Target, an integration host factor-like helix-two turn-helix domain-containing protein from Actinomycetota: MLPLQLLRQQMDVVLSQVETGTLKIDSILSLSDLDEASSVLYACKLIEVVPGIGKVKARHLLAKMNVSETEQTGNLTLDQRNKLVQLIATEVIAS

Starting design, a 73-residue minibinder with three helices: SDEEDNEEFEAVVLAYKKGDKADRSDALKALKKQVKKVRRKAKKASKADKAFAEKRLKNFEKLLKELKEEIAQ

Backbone model:
Amino acid sequence: MLPLQLLRQQMDVVLSQVETGTLKIDSILSLSDLDEASSVLYACKLIEVVPGIGKVKARHLLAKMNVSETEQTGNLTLDQRNKLVQLIATEVIAS
Amino acid sequence: SDEEDNEEFEAVVLAYKKGDKADRSDALKALKKQVKKVRRKAKKASKADKAFAEKRLKNFEKLLKELKEEIAQ
Repeated sequence: MLPLQLLRQQMDVVLSQVETGTLKIDSILSLSDLDEASSVLYACKLIEVVPGIGKVKARHLLAKMNVSETEQTGNLTLDQRNKLVQLIATEVIAS
Repeated sequence: SDEEDNEEFEAVVLAYKKGDKADRSDALKALKKQVKKVRRKAKKASKADKAFAEKRLKNFEKLLKELKEEIAQ
């Protein structure tokens, strides 16, 4: 099995687990050492599947941080990821 | 929308799987672009981010090497 095929499968698993709530996004973003699947996903895509967020709010949160919609999660600093966790929590509570 | 970078990474995966030499050349170009960005991020990484950023670069360099070897066959 090629590493790229396994990586694609793992990306789909991460998205599904975040969407269903079985994997909390703060447990992904707050780690200093991201798994490879989470790191190659767009931050926008990962955030938008969080229950209570969706596409519009995900884009607004990233815009507040001057983070491109095309930025991969692994390209964000730990400080940026921790700030995202705080903003996401606020949006989920407010929804 | 700007979802194209994940689609570009998915295009790399698809071209690699197809085995078509032309598709692999496009995938190589896209992967080189991403490796360059990851290398720049690793160079600029703070102390807190350095270990992860270097691990990420190593993983992308491995993918690039594998794709180059497939094209050379």

The site includes the target's N-terminal region around L4 and R8, a middle stretch carrying L34, S39, V40 and Y42, and a largely polar stretch from T70 to L78. Binder helix 1 lays F9 against target V40, and V13 and Y16 against target L4. Helix 2 reaches target E71 and Q72, while helix 3 brings F52 and R56 up to target G74. All structures and binding effects here are computed predictions, with no experimental measurements behind them.

Each candidate is compared with its parent, the best design so far. Residues belong to the binder unless marked as the target's.

## Candidate 1: N6L/K17N

On a quick pass, N6L/K17N seems to hurt predicted binding. L6 keeps the backbone hydrogen bond and packing that N6 has with target Y42, and N17, like K17, only grazes target Q5. These unchanged contacts do not explain the loss. The starting design stays the parent.

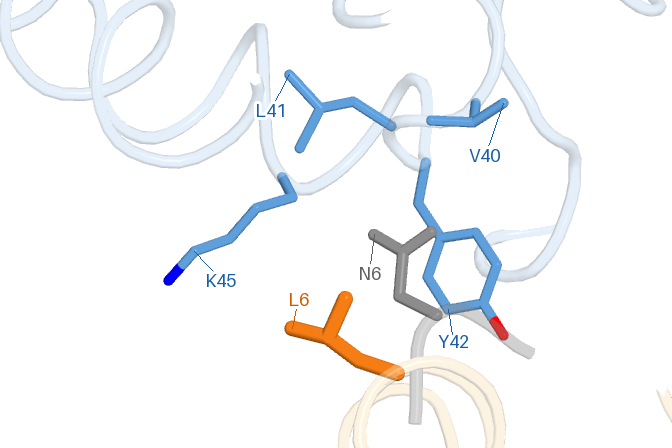
N6L beside target V40, L41 and Y42, with the old side chain in gray, the new one in orange and target residues in blue. The close-ups each come from a single predicted structure, whose polar contacts are dashed; some don't hold up in repeat predictions, and the text doesn't count them.

## Candidate 2: N6E/K21G/F52L

When N6E/K21G/F52L is introduced, the predicted complex is much weaker. In the parent, N6 contacts target Y42, K21 sits in a loop without a steady partner, and F52 rests against target D33, L34 and G74. Leucine may cover that patch less well than an aromatic ring, but the variant cannot be placed reliably, so its contacts are unknown.

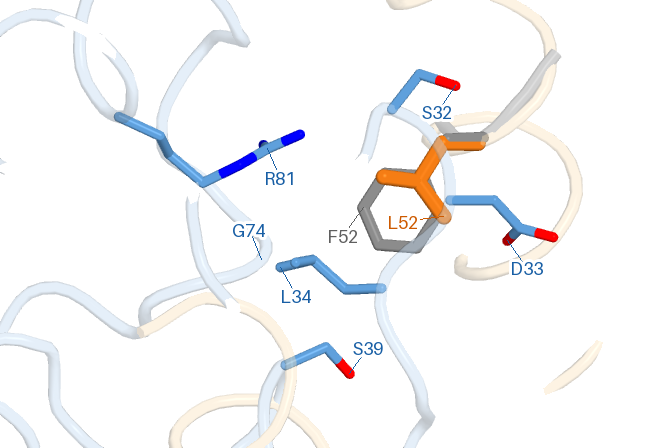
F52L overlaid on the parent's pose, near target D33, L34 and G74.

## Candidate 3: Y16D/K41T/R56F

The Y16D/K41T/R56F variant probably binds far less strongly, according to a prediction that leaves its position uncertain. The parent's R56 hydrogen-bonds to target S39, Q72 and N75, which a phenylalanine side chain cannot do. Y16D also puts a charge where a ring lay against target L4, while K41T alters a residue that only brushes target N75. Either R56F or Y16D could plausibly account for the drop.

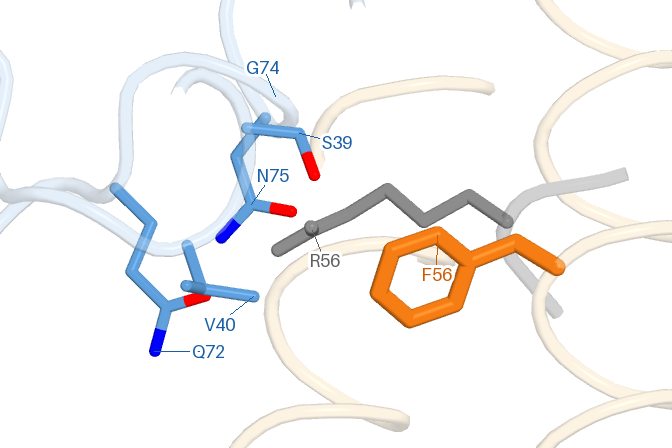
R56F on the parent's pose, with target S39, Q72 and N75.

## Candidate 4: D2Y/F9M/K41N

With D2Y/F9M/K41N, the binder may well hold the target far less avidly, the model suggests. Replacing D2 removes a negative charge near target E69, which looks helpful, but D2 also lies against that residue and target T70. F9M swaps the ring on target V40 for a flexible chain, and K41 has little contact to lose. No dependable complex emerges to show which matters.

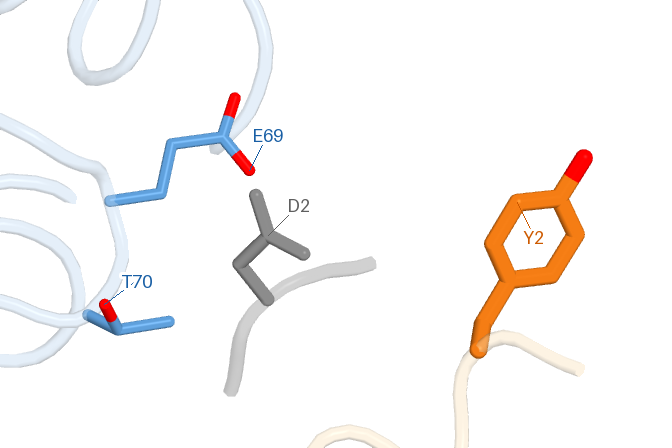
D2Y superimposed on the parent's pose, beside target E69 and T70.

## Candidate 5: E3M/D49K/E66F

Seemingly, the E3M/D49K/E66F variant's predicted affinity is far lower than the parent's. E3 and E66 have no steady partners, whereas D49 touches target T77 and hydrogen-bonds to the backbone of target L78. Lysine's side chain cannot accept such a bond, making D49K the likeliest cause, though the variant's own contacts are unresolved.

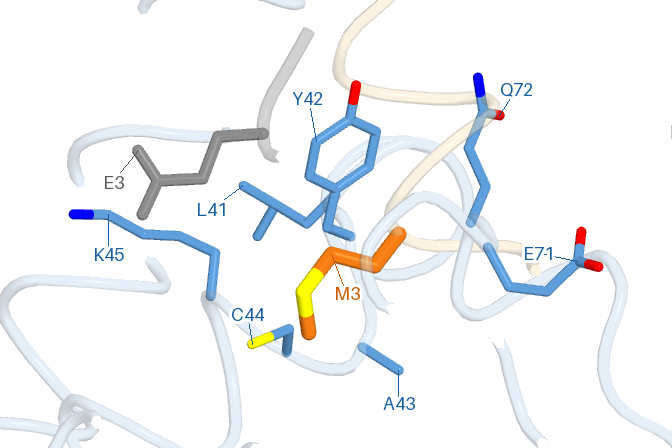
E3M laid onto the parent's pose, with target Y42, K45 and E71.

## Candidate 6: N6Y/V38N/K55H

When N6Y/V38N/K55H is introduced into the parent, computed binding is greatly weakened. Histidine, mostly uncharged, is unlikely to keep K55's salt bridge to target D33. Tyrosine adds bulk where N6 meets target Y42, and V38N makes a hydrophobic position polar at the fringe of target N75. With no trustworthy placement, all three remain possible causes.

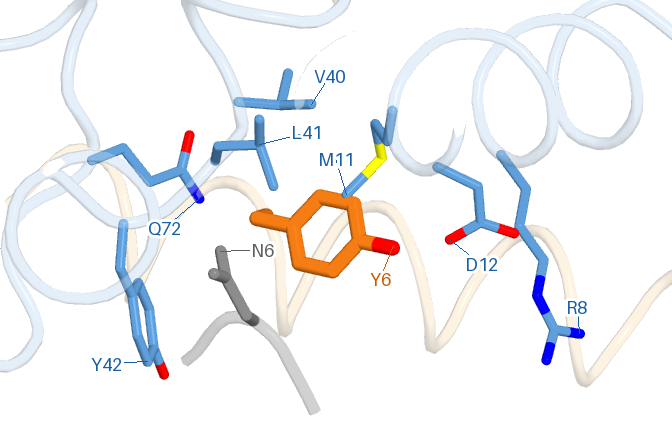
N6Y on the parent's pose, among target R8, M11 and Y42.

## Candidate 7: L14D/K41L/A42V

At first look, L14D/K41L/A42V seems to help predicted binding. L41 settles against target N75, which K41 hardly reached. D14 gives up L14's faint touch on target R8, and position 42 has no steady contact before or after. Elsewhere, N59 now meets target E36 and L63 meets target P3. R56 trades a hydrogen bond to target S39 for packing but keeps its bond to that residue's backbone.

The gain may come from a snugger seating of helices 2 and 3, though no single change can be credited. This candidate becomes the parent.

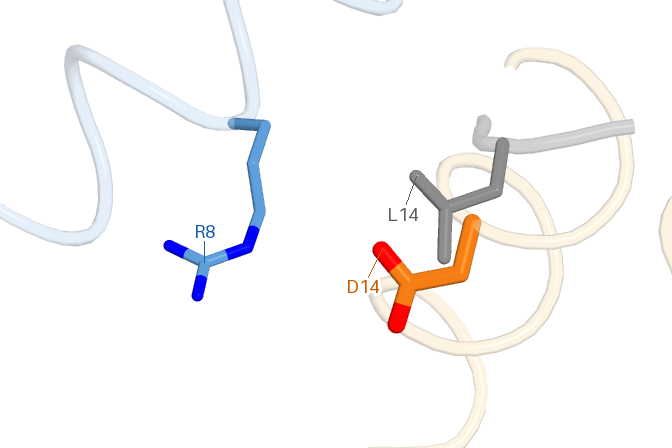
L14D with target R8.

## Candidate 8: L41F/R56Y

Once L41F/R56Y is introduced, the modelled complex is much weaker. The parent's R56 hydrogen-bonds to target Q72, N75 and the backbone of target S39, and a tyrosine hydroxyl probably cannot bridge them as the guanidinium group does. F41 may also crowd target N75, where L41 fits. The new arrangement is too uncertain to check either idea.

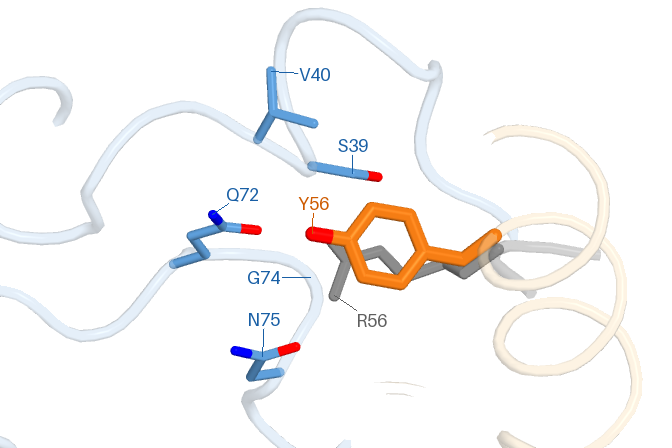
R56Y overlaid on the parent's pose, near target S39, Q72 and N75.

## Candidate 9: E7D/F9Y/L63F

The E7D/F9Y/L63F variant is predicted to bind much less strongly. In this parent, F9 nestles among target L4, L7 and V40, a nonpolar setting that may not suit an added hydroxyl. L63F enlarges the residue on target P3, and E7D shortens one that just skims target Y42. The model finds no convincing fit for the combination.

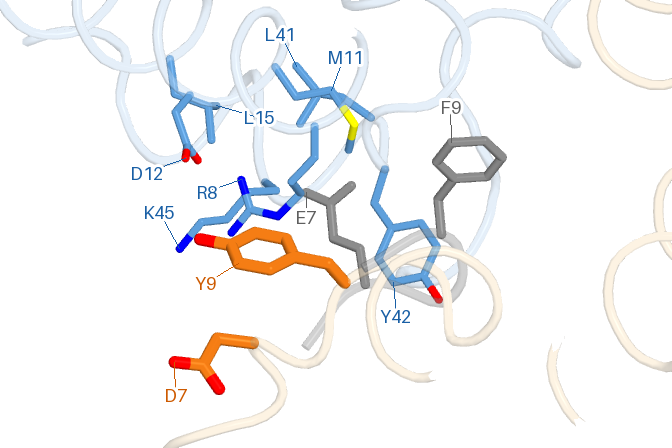
F9Y and E7D on the parent's pose, with target R8, M11 and Y42.

## Candidate 10: V12D/R56L

With V12D/R56L, the binder is expected to grip the target far less avidly. Leucine lacks arginine's reach and its hydrogen-bond donors for target S39, Q72 and N75. V12 has no steady target contact, but aspartate there could destabilize helix 1. Both are inferences, since no clear binding mode appears.

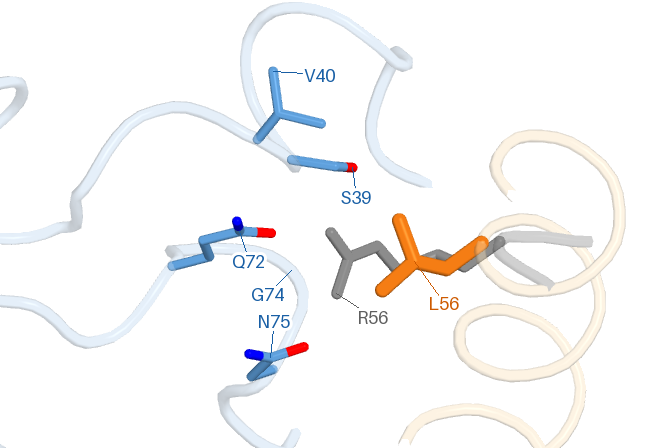
R56L superimposed on the parent's pose, beside target S39, G74 and N75.

## Candidate 11: K55Y/N59Y/L63F

The K55Y/N59Y/L63F variant's computed affinity appears far lower than the parent's. In the parent, K55 forms a salt bridge with target D33, N59 rests on target E36, and L63 on target P3. The variant docks differently: Y55 lies against target L4, L7 and V40 and hydrogen-bonds to target E36, Y59 meets target M1 and L4, and F63 has no steady partner.

Y55 thus takes the patch that F9 covers in the parent. New aromatic contacts can look attractive while apparently displacing a better overall arrangement.

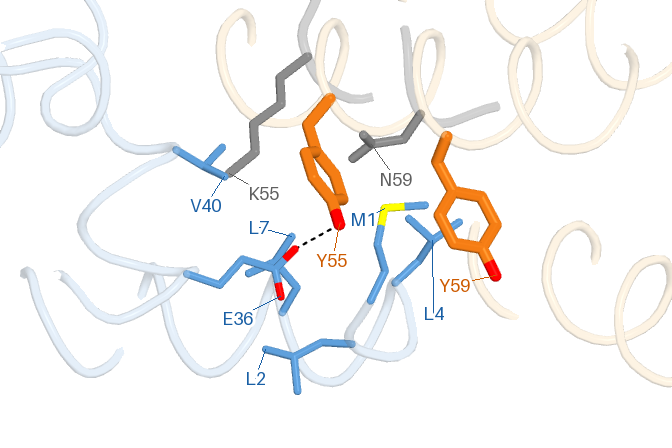
K55Y and N59Y near target M1, L4, E36 and V40, with the parent laid onto the new pose.

## Candidate 12: E7R/L63M

Putting E7R/L63M into the parent sharply weakens predicted binding. E7R reverses a charge at the edge of target Y42, and L63M replaces the branched side chain on target P3 with a more flexible one. The variant has no reliable placement, and these modest parent contacts do not explain so large a loss.

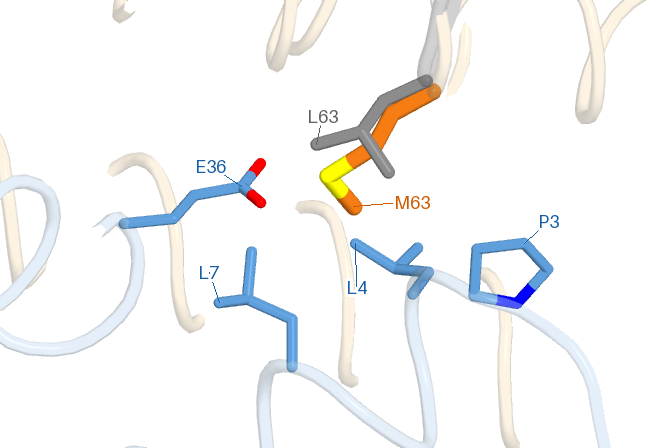
L63M on the parent's pose, with target P3, L4 and L7.

## Candidate 13: K17G/L41K

On a quick pass, K17G/L41K seems to help predicted binding greatly. K17 only grazes target Q5, and G17 lightly touches target Q5 and R8. The restored K41 lies against target N75 as L41 did, while K37 loses its salt bridge to target E71.

These local contacts do not explain the size of the gain. In the resulting model, E10 and D14 both form salt bridges with target R8, so removing a nearby lysine may favor that pairing, but neither change is tested alone. This candidate becomes the parent.

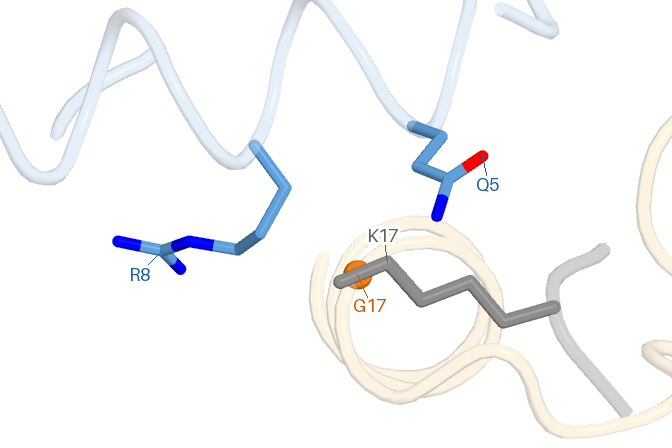
K17G near target Q5 and R8, with the previous parent laid onto the new pose.

## Candidate 14: N6H/G19S/K55E

When N6H/G19S/K55E is introduced, the computed complex is far weaker. In the new parent, N6 keeps its backbone hydrogen bond to target Y42, bonds to the backbone of target T70 and leans on target Q72. Histidine may not fit that polar niche. G19 and K55 lack steady contacts, though E55 could be repelled by acidic target D33 and E36. Where the variant sits is unclear.

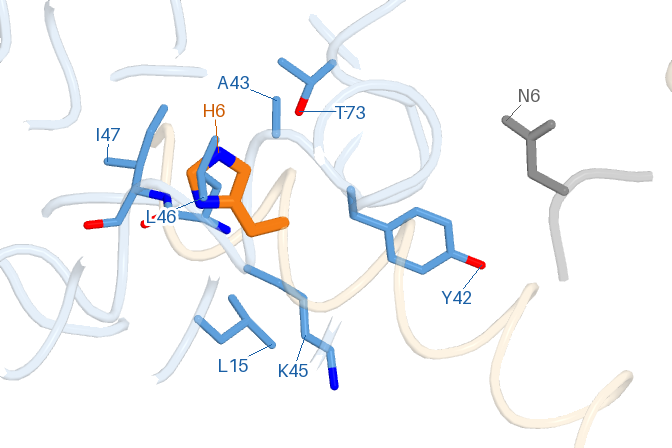
N6H overlaid on the parent's pose, near target Y42, A43 and K45.

## Candidate 15: E3M/E10D/F52A

The E3M/E10D/F52A variant probably binds much less strongly, by the model's estimate. F52A strips the ring from target L34 and G74. E10D keeps the charge but may fall short of the salt bridge to target R8 and the packing against target Y42. E3 only skirts target S68 and T70, so it seems the lesser suspect, although the new contacts cannot be determined.

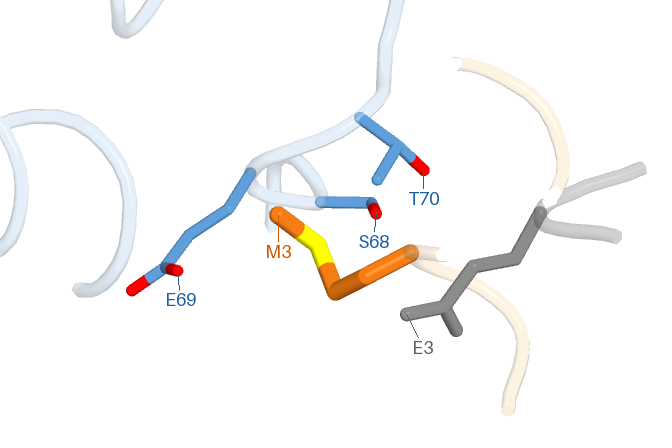
E3M on the parent's pose, beside target S68, E69 and T70.

## Candidate 16: D49W/K55L/N59R

With D49W/K55L/N59R, predicted binding may well be far less avid. Tryptophan removes the small acceptor that D49 offers the backbone of target L78. K55 has no steady contact to lose, and N59 adjoins target E36, where arginine might pair with the acid. Any such benefit fails to rescue the candidate, which finds no settled position.

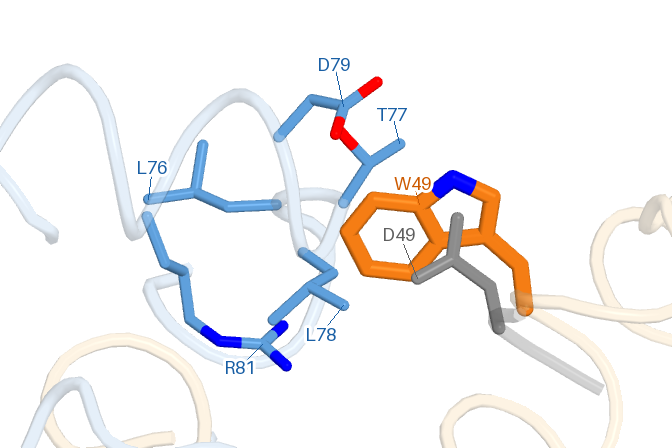
D49W superimposed on the parent's pose, with target T77, L78 and R81.

## Candidate 17: E3F/R56Y/N59Y

Seemingly, the E3F/R56Y/N59Y variant's modelled affinity is well below the parent's. The large drop may reflect losing R56's hydrogen bonds to target Q72 and the backbone of target S39. Rings also replace N59, beside target E36, and the peripheral E3, and the uncertain structure cannot separate their effects.

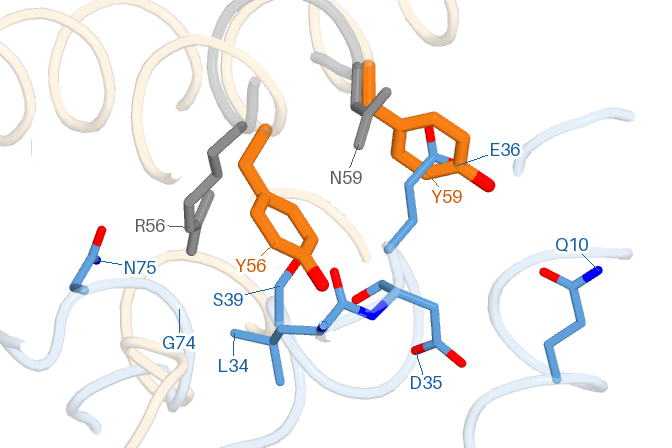
R56Y and N59Y on the parent's pose, near target E36, S39 and G74.

## Candidate 18: E3P/Y16F/F52I

When E3P/Y16F/F52I goes into the parent, predicted binding is severely weakened. Y16F removes the hydroxyl from a ring lying on target L2, L4 and Q5, and F52I replaces the flat face against target L34 and G74 with a branched chain. E3 hardly reaches the target, but proline could alter the start of helix 1. No well-defined complex shows which is responsible.

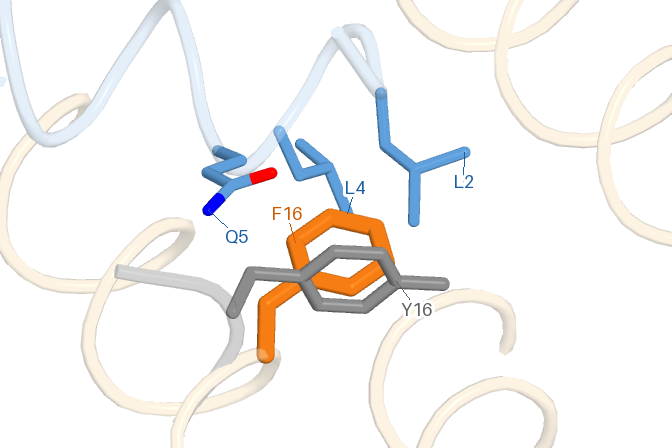
Y16F overlaid on the parent's pose, with target L2, L4 and Q5.

## The resulting design

The best design is candidate 13, predicted to bind far better than the start: SDEEDNEEFEAVVDAYGKGDKADRSDALKALKKQVKKVRRKVKKASKADKAFAEKRLKNFEKLLKELKEEIAQ

It carries L14D/K17G/A42V, with position 41 back at its original lysine.

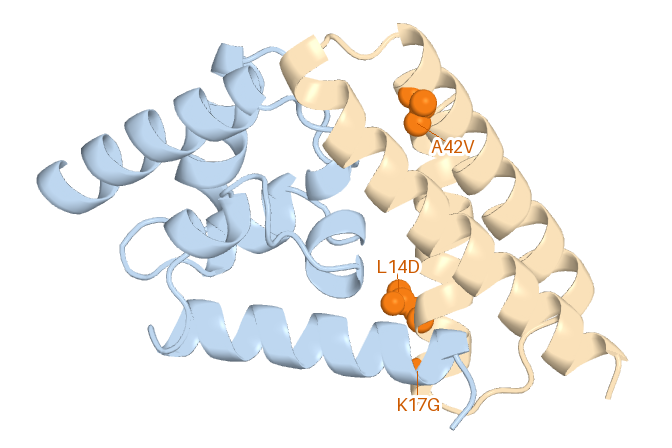
The whole final complex, with the target in pale blue, the binder in pale orange and side chains that differ from the start as orange spheres.

## What the target wants

The predictions favor hydrophobic cover on the target's nonpolar patches: F9 and F60 on target V40, F52 on target L34 and G74, and Y16, L63 and L67 around target L4. At the polar patches they favor a long hydrogen-bond donor, R56, for target Q72 and the backbone of target S39; a small acceptor, D49, for the backbone of target L78; and a compact amide, N6, between target Y42 and T70. The best model also sets acidic E10 and D14 against target R8, with glycine nearby at 17.

Every candidate combines changes, so preferences at single positions are inferences. Still, both gains come from changing residues at or beyond the rim of the starting interface, and every candidate that replaces N6, F9, D49, F52, R56 or L63 fares worse. The predictions favor keeping those side chains, avoiding even conservative swaps there, and not loading helix 3 with extra aromatic rings.